# Editing a nanobody against a DUF7726 protein

Target, a DUF7726 domain-containing protein from Pleosporineae (possibly a single domain of it): MLGIKTIPAAKKVATATGKDVVPKVDDIKLAGEEDDAVEVYDTCDEIRRKINAFLKKPGVTAAAFCRAISASHHKTPKKISSTQLSAFRSKKGPYAGNTSAVFYGSYVYFEKLRIKEGKPKSKKRQEMEKIHGVRGGVVTDHLMETFICFGNERPSMDSFGRLTIHKK

Starting nanobody (VHH), 116 residues: EVQLVESGGGLVQAGGSLRLSCAASGSISSDNVRGWYRQAPGKQRVVVASIESDGSAKYSNSVKGRFTISRDNAKNTVYLQMNSLKPEDTAVYYCWLLDSSDKDYWGQGTQVTVSS

The two are predicted to dock like this:
Amino acid sequence: MLGIKTIPAAKKVATATGKDVVPKVDDIKLAGEEDDAVEVYDTCDEIRRKINAFLKKPGVTAAAFCRAISASHHKTPKKISSTQLSAFRSKKGPYAGNTSAVFYGSYVYFEKLRIKEGKPKSKKRQEMEKIHGVRGGVVTDHLMETFICFGNERPSMDSFGRLTIHKK
Amino acid sequence: EVQLVESGGGLVQAGGSLRLSCAASGSISSDNVRGWYRQAPGKQRVVVASIESDGSAKYSNSVKGRFTISRDNAKNTVYLQMNSLKPEDTAVYYCWLLDSSDKDYWGQGTQVTVSS
Repeated sequence: MLGIKTIPAAKKVATATGKDVVPKVDDIKLAGEEDDAVEVYDTCDEIRRKINAFLKKPGVTAAAFCRAISASHHKTPKKISSTQLSAFRSKKGPYAGNTSAVFYGSYVYFEKLRIKEGKPKSKKRQEMEKIHGVRGGVVTDHLMETFICFGNERPSMDSFGRLTIHKK
Repeated sequence: EVQLVESGGGLVQAGGSLRLSCAASGSISSDNVRGWYRQAPGKQRVVVASIESDGSAKYSNSVKGRFTISRDNAKNTVYLQMNSLKPEDTAVYYCWLLDSSDKDYWGQGTQVTVSS
């Protein structure tokens, strides 16, 4: 490797053009996408993590990302604003923001990107499918903010969005 | 954090061979997937081969029968043996690791150039 003092390969990621930094994924089709019913297998916190990592890439703008995730909605057109994106990003919790167009749209975009890049499913993704698959994925059409338990019980939520009831 | 260090790229004549290696260090889950991707000039980065922690390997159609991916779990190292190289194999080759928590890591890339 000529020019060892310079590490060109390590810097090639930073030289990508703006076009390549928000890849187009419209050549990938997912089951249910025509009805905005793709099964979601990431929590809202995982999607926030993926969004934050994606937006750190040089050249990526919130506006370009918002356009990409708006395009993930097929049945009900969306024009997702940077304000909606910021509102989603500011929340915390596995289901916090689950009804947001940002959540569904981002999941669809990242899943298409995973497929386009030929990436296999991770162990965590396989566990998410195991946990949520019976119900068709993480719920996106209603809020999950309220839990009811018996008085001698305490609910907790793990990083997979799995509710666990503990006895005191 | 995981760091990936690649080696083995270079210039080779068509029909020749190269062996790429990639050592991983840091906090690595035992149940991870390793792989090699490549990006030719003006093209998108695409998968070449991947290998599960149990040794199960997958290959793109363009490299089947010519390339072999292997891993040494004790050394946290993945290898790509590239035989019968063709000019169309010319690309930057990226080492890749997907940990069990769905976080992935990329190497800096190493140039492979196959001259006719």

The site combined a target loop, Gly118 to Ser122, with nearby charged helix residues. Binder Val33, Trp96 and Leu98 gathered around target Pro120, while binder Asp102 and Asp104 formed salt bridges with target Lys50 and Lys119, respectively.

All structures and outcomes here were computed, not measured. Numbering is sequential along each chain, without an antibody scheme. Every edit was to the binder, and the parent sequence means the best design so far.

## Round 1: p.Leu98Thr, p.Ser100Glu, p.Lys103Arg

These CDR3 edits appeared highly detrimental to predicted binding. Leu98 had rested against target Pro120 and Ser122, and the smaller, polar threonine may have covered them poorly. No reliable binding pose emerged to check this.

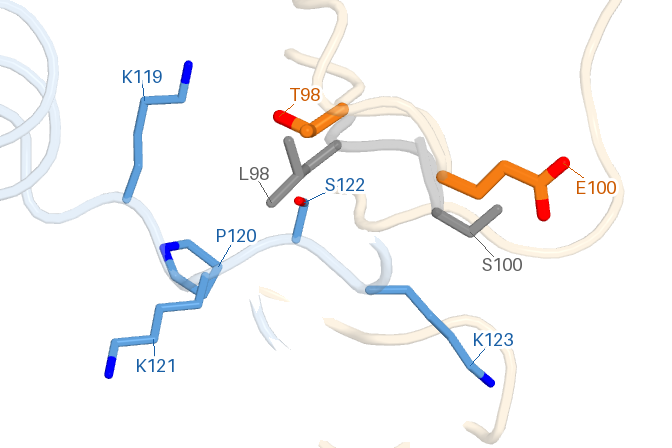
Edits p.Leu98Thr and p.Ser100Glu near target Pro120 and Lys123, with old side chains gray, new ones orange and target residues blue. Throughout, dashed lines are the polar contacts of just the one model drawn; the discussion ignores those that don't recur across predictions.

## Round 2: p.Leu98Gln, p.Ser101Thr

Set against the parent sequence, this variant's predicted binding was far inferior, and its pose was unresolved. Ser101 had only grazed the target, so a polar amide replacing leucine beside target Pro120 was the likelier cause.

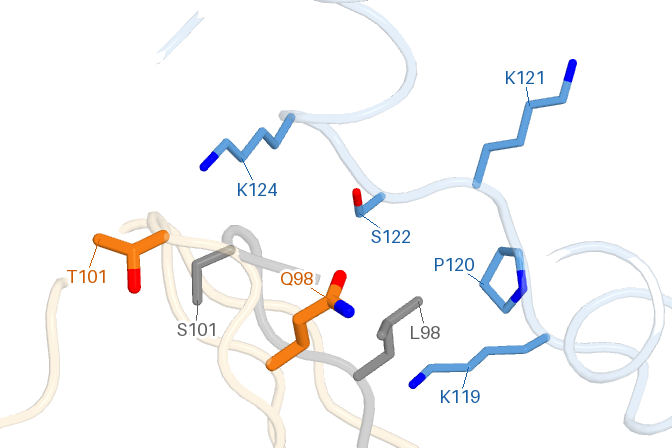
Edits p.Leu98Gln and p.Ser101Thr near target Pro120, Ser122 and Lys124.

## Round 3: p.Ser100Asp, p.Asp102Glu

Due to these edits, the modelled interaction was severely undermined, leaving no dependable pose. Ser100 had shared a backbone hydrogen bond with target Lys124. Asp102 had reached target Lys50 while lying close to the acidic Asp42 and Glu46, which may have made added negative charge hard to accommodate.

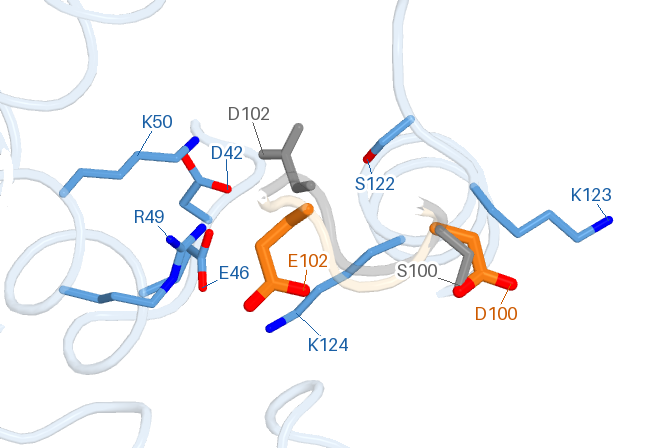
Edits p.Ser100Asp and p.Asp102Glu, overlaid on the earlier pose, near target Glu46, Lys50 and Lys124.

## Round 4: p.Asp31Arg, p.Ser100Ala, p.Ser101Phe

This trio appeared very damaging to predicted binding, and no convincing complex formed. Asp31, in CDR1, had brushed target Lys123, which arginine might repel. Phenylalanine also added bulk near target Glu46, Arg49 and Lys124.

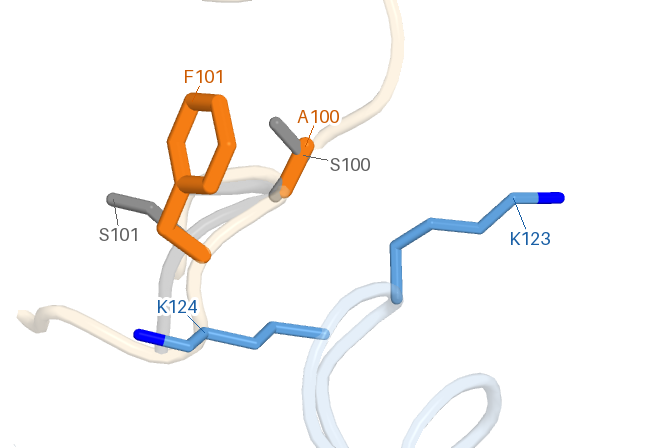
Edits p.Ser100Ala and p.Ser101Phe, overlaid on the earlier pose, near target Lys123 and Lys124.

## Round 5: p.Leu98Trp, p.Ser101Arg, p.Asp102Glu

Compared with the parent sequence, computed binding was much poorer, with no settled pose. Tryptophan may have overfilled leucine's space beside target Pro120, while arginine brought positive charge near target Arg49 and Lys124.

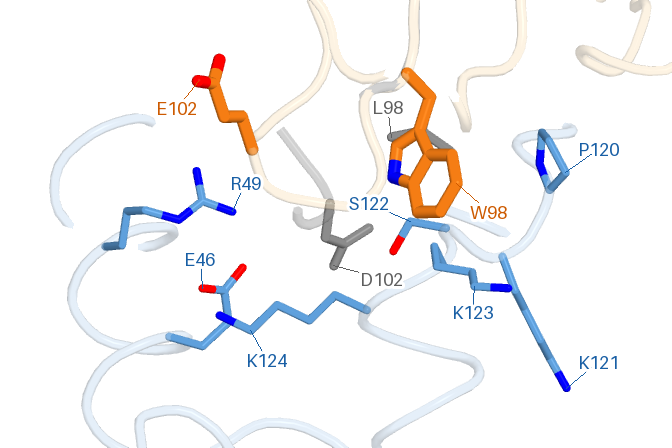
Edits p.Leu98Trp and p.Asp102Glu, overlaid on the earlier pose, near target Arg49, Pro120 and Ser122.

## Round 6: p.Val33Met, p.Asp99Gln, p.Asp102Asn

With these edits, the predicted interaction was badly weakened and could not be placed reliably. Asparagine kept the shape of Asp102 but lacked the charge that paired with target Lys50. Methionine also lengthened the CDR1 side chain facing target Pro120.

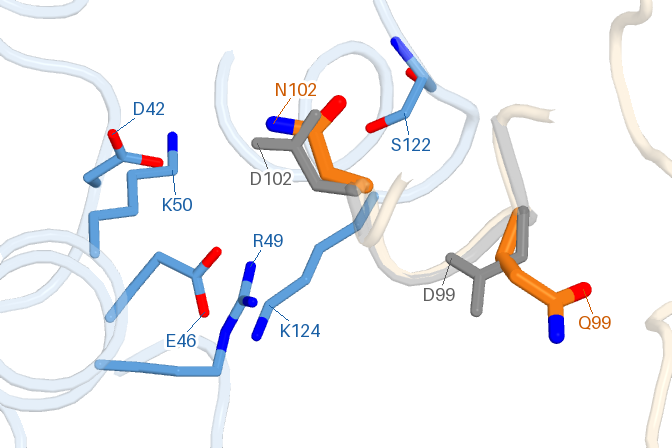
Edits p.Asp99Gln and p.Asp102Asn, overlaid on the earlier pose, near target Lys50 and Ser122.

## Round 7: p.Leu98Asn, p.Ser101Glu, p.Asp104Glu

These edits appeared strongly unfavorable to modelled binding, leaving the pose uncertain. Asparagine removed hydrophobic cover from target Pro120, and Glu104 lengthened the acid serving target Lys119. Either could have contributed.

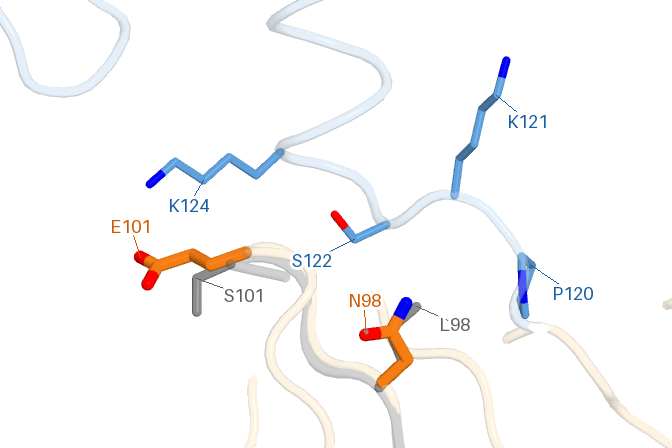
Edits p.Leu98Asn and p.Ser101Glu, overlaid on the earlier pose, near target Pro120 and Lys124.

## Round 8: p.Asp99Glu, p.Asp102Tyr, p.Lys103Val

Against the parent sequence, expected binding was far inferior, without a credible pose. Positions 99 and 103 had made only marginal contact, so suspicion fell on Tyr102, a bulky neutral ring replacing the salt-bridge partner of target Lys50.

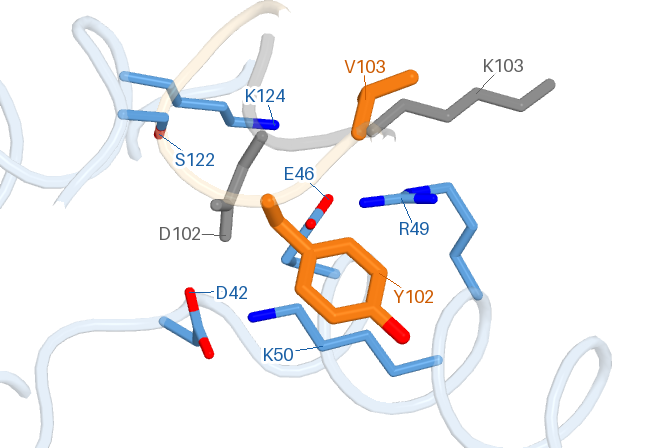
Edits p.Asp102Tyr and p.Lys103Val, overlaid on the earlier pose, near target Arg49 and Lys50.

## Round 9: p.Val33Tyr, p.Ser100Tyr, p.Lys103Met

Due to these edits, the predicted interaction was reinforced, and all three were carried forward. Val33 had touched only target Pro120. Tyr33 also reached Lys123 and hydrogen-bonded to Gln126 and the Lys121 backbone. Tyr100 kept the backbone bond to target Lys124 and lay against both Lys123 and Lys124, whose long carbon chains can suit aromatic rings.

Met103 settled against target Arg49, perhaps helped by shedding lysine's like charge. In CDR2, Glu52 gained a salt bridge with target Lys123, while binder Leu98 lost contact with Pro120. No single edit could be credited.

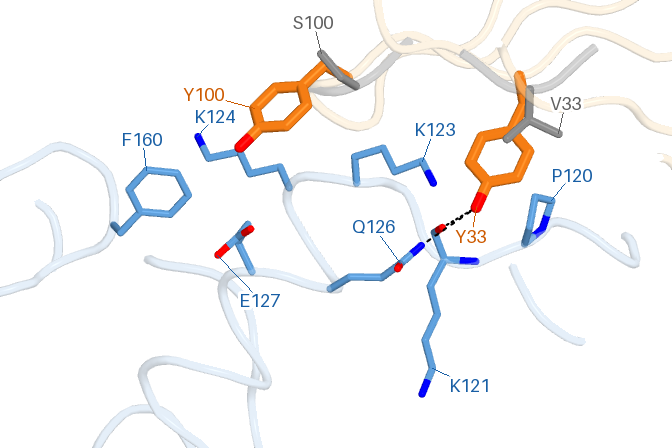
Edits p.Val33Tyr and p.Ser100Tyr near target Pro120, Lys121, Lys123, Lys124 and Gln126.

## Round 10: p.Tyr33Asp, p.Asp104Glu

This pair appeared highly detrimental to computed binding, and no clear pose remained. Aspartate put a short, charged group where a ring had covered target Pro120, plausibly a greater disruption than lengthening the acid facing Lys119.

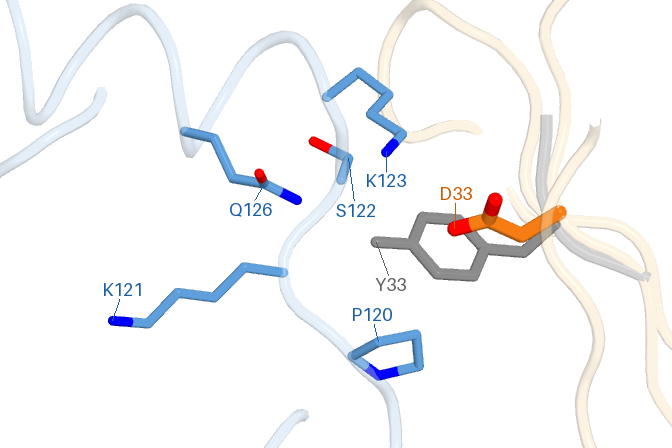
Edit p.Tyr33Asp, overlaid on the earlier pose, near target Pro120, Lys121 and Gln126.

## Round 11: p.Trp96Glu, p.Tyr100Trp, p.Asp102Gln

Beside the parent sequence, this variant's predicted binding was much worse, its placement unresolved. It put charge next to target Pro120, enlarged the ring at Lys123 and Lys124, and neutralized the partner of Lys50. These effects could not be separated.

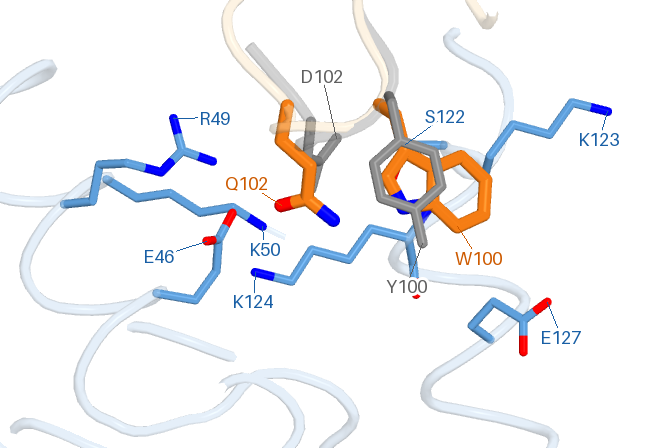
Edits p.Tyr100Trp and p.Asp102Gln, overlaid on the earlier pose, near target Lys50, Lys123 and Lys124.

## Round 12: p.Tyr33Phe, p.Tyr100Phe, p.Asp102Glu

These edits weakened the modelled interaction. Phe33 still covered target Pro120 but lost the hydrogen bonds to Lys121 and Gln126. Phe100 kept its contacts and added target Phe160, and Glu102 retained the Lys50 salt bridge. The missing hydroxyls may have mattered, though the longer acid could share the blame.

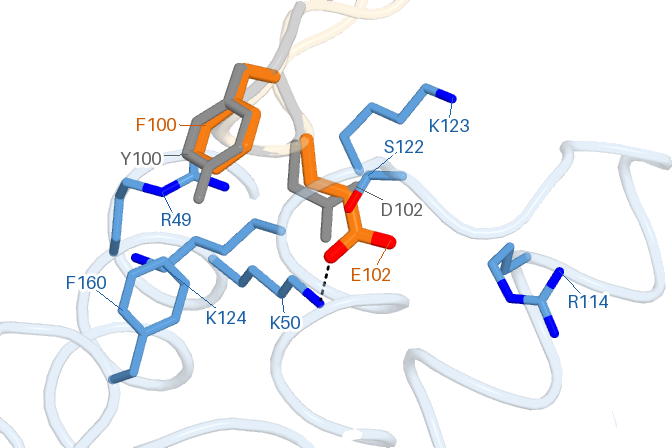
Edits p.Tyr100Phe and p.Asp102Glu, with the old binder overlaid on the new pose, near target Lys50, Lys124 and Phe160.

## Round 13: p.Tyr33Ile, p.Trp96Leu

These edits appeared inconsequential for predicted binding and were not kept. Ile33 and Leu96 both touched target Pro120, and binder Leu98 regained it. The position 33 hydrogen bonds and Glu52 salt bridge disappeared, so hydrophobic fit, with added contact at target Gly118 and Lys119, apparently compensated.

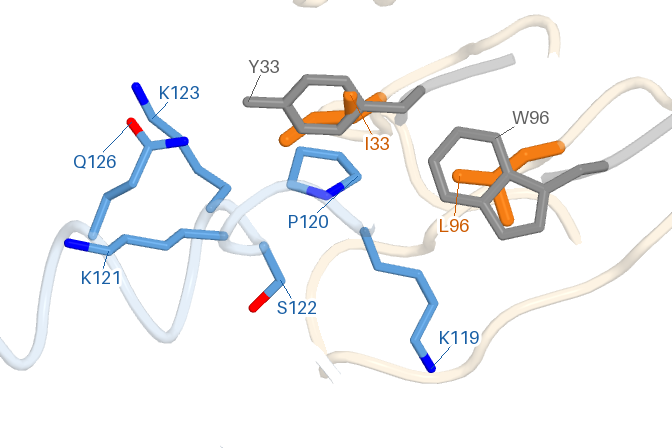
Edits p.Tyr33Ile and p.Trp96Leu near target Lys119, Pro120 and Ser122.

## Round 14: p.Asp31Ile, p.Tyr100Phe

Set against the parent sequence, computed binding was inferior. Ile31 lost aspartate's contact with target Lys123, and Phe100 kept its backbone bond to Lys124 but no longer lay against that residue. The pose shifted: binder Asn32 bonded to the Lys123 backbone, while the unedited Tyr33 lost both hydrogen bonds.

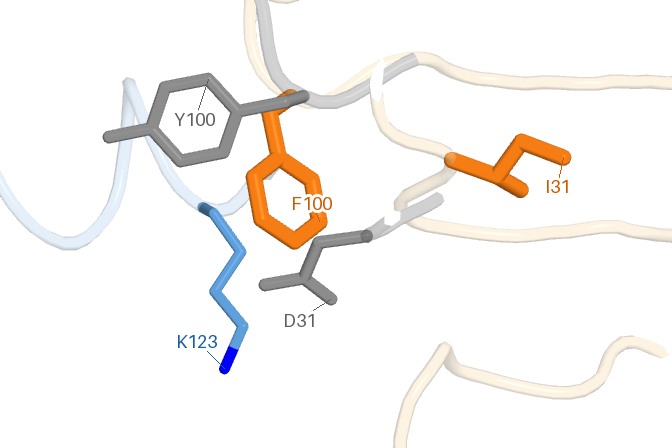
Edits p.Asp31Ile and p.Tyr100Phe, with the old binder overlaid on the new pose, near target Lys123.

## Round 15: p.Tyr33Val, p.Glu52Asp, p.Ser101Phe

Due to these edits, the predicted interaction was greatly undermined. Val33 kept only target Pro120, the shorter Asp52 lost Lys123, and Phe101 lacked the backbone bond Ser101 had made to Arg49. In the shifted pose, binder Tyr100 gained a hydrogen bond to target Glu127, evidently too little to compensate.

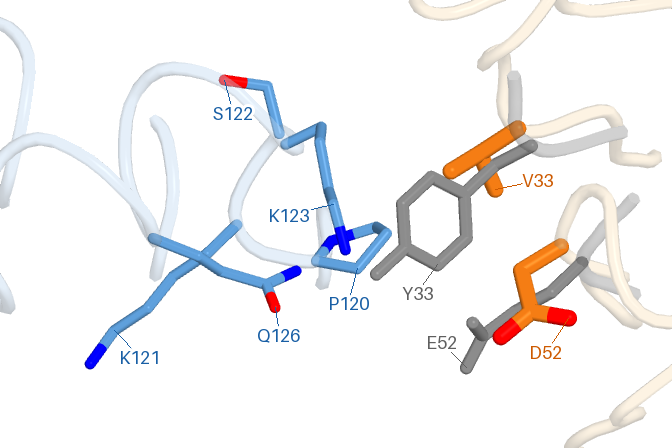
Edits p.Tyr33Val and p.Glu52Asp near target Pro120, Lys123 and Gln126.

## Round 16: p.Tyr33Phe, p.Asp102Ser

This pair appeared very harmful to modelled binding, leaving no trustworthy pose. Phe33 had been compatible with a defined complex in round 12, which pointed toward serine's inability to form a salt bridge with target Lys50.

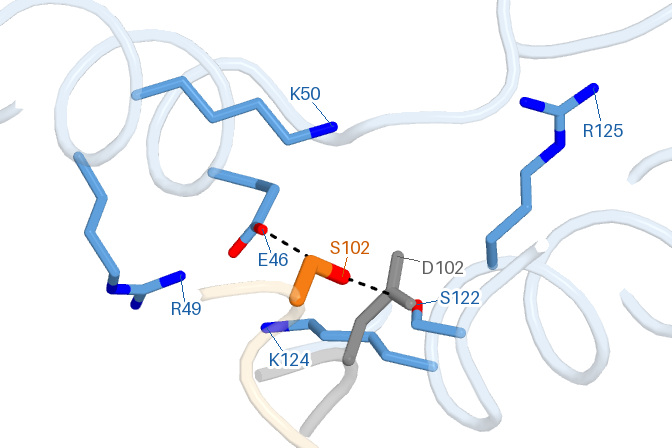
Edit p.Asp102Ser near target Glu46, Arg49 and Lys50.

## Round 17: p.Tyr33Phe, p.Ser101Thr, p.Asp104Glu

Relative to the parent sequence, predicted binding was poorer. Phe33 again lacked tyrosine's hydrogen bonds, and Thr101 lost the backbone bond to target Arg49. Glu104 preserved the salt bridge with target Lys119, making it the less likely cause.

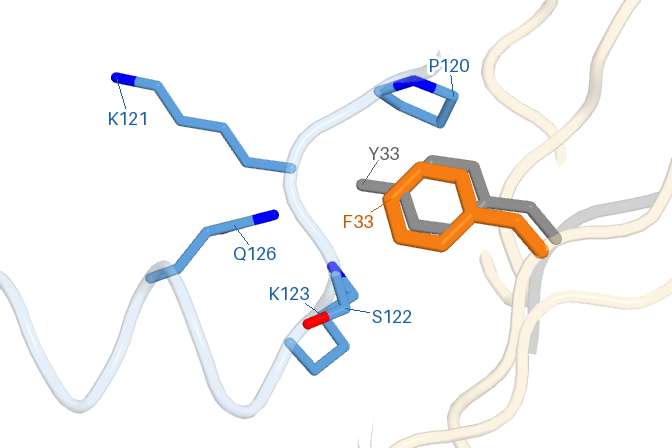
Edit p.Tyr33Phe near target Pro120, Lys121 and Gln126.

## Round 18: p.Asp31His, p.Ser101Asn

These edits strengthened the predicted interaction, and both were kept. His31 maintained contact with target Lys123, and Asn101 kept the backbone bond to Arg49, so their own contacts did not explain the gain. It may have come from a shift in pose: binder Leu98 regained target Pro120, and Tyr100 met Glu127 and hydrogen-bonded to it. Binder Tyr33 and Glu52 both let go of Lys123.

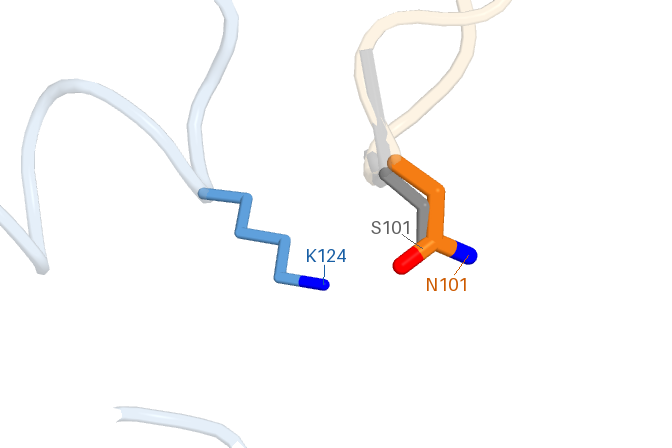
Edit p.Ser101Asn near target Lys124.

## The resulting design

The best design combined p.Asp31His, p.Val33Tyr, p.Ser100Tyr, p.Ser101Asn and p.Lys103Met. Its predicted binding was far better than the starting nanobody's, with a confidently modelled interface.

Final sequence: EVQLVESGGGLVQAGGSLRLSCAASGSISSHNYRGWYRQAPGKQRVVVASIESDGSAKYSNSVKGRFTISRDNAKNTVYLQMNSLKPEDTAVYYCWLLDYNDMDYWGQGTQVTVSS

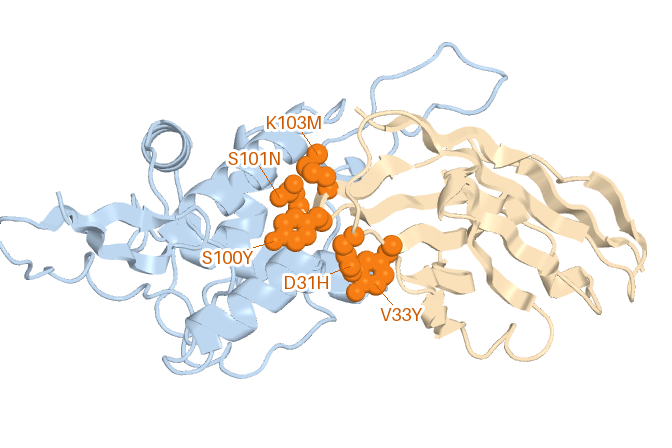
The whole final complex, with the target pale blue, the binder pale orange and side chains differing from the start as orange spheres.

## What this target wants from a binder

The predictions favored hydrophobic cover for target Pro120 from binder positions 33, 96 and 98. Tyr33 added hydrogen bonds to target Lys121 and Gln126, although Ile33 with Leu96 did about as well. They also favored Tyr100 along target Lys123, Lys124 and Glu127, with Asp102 and Asp104 pairing with target Lys50 and Lys119. At the edges, they favored His31 beside target Lys123, and a small polar residue at 101 (serine or asparagine) with Met103 beside target Arg49.

Every variant that replaced Leu98 or Asp102, put an acid at 33 or 96, or put phenylalanine at 33, 100 or 101 had poorer predicted binding. These looked like the changes to avoid, though each was tested only alongside other edits.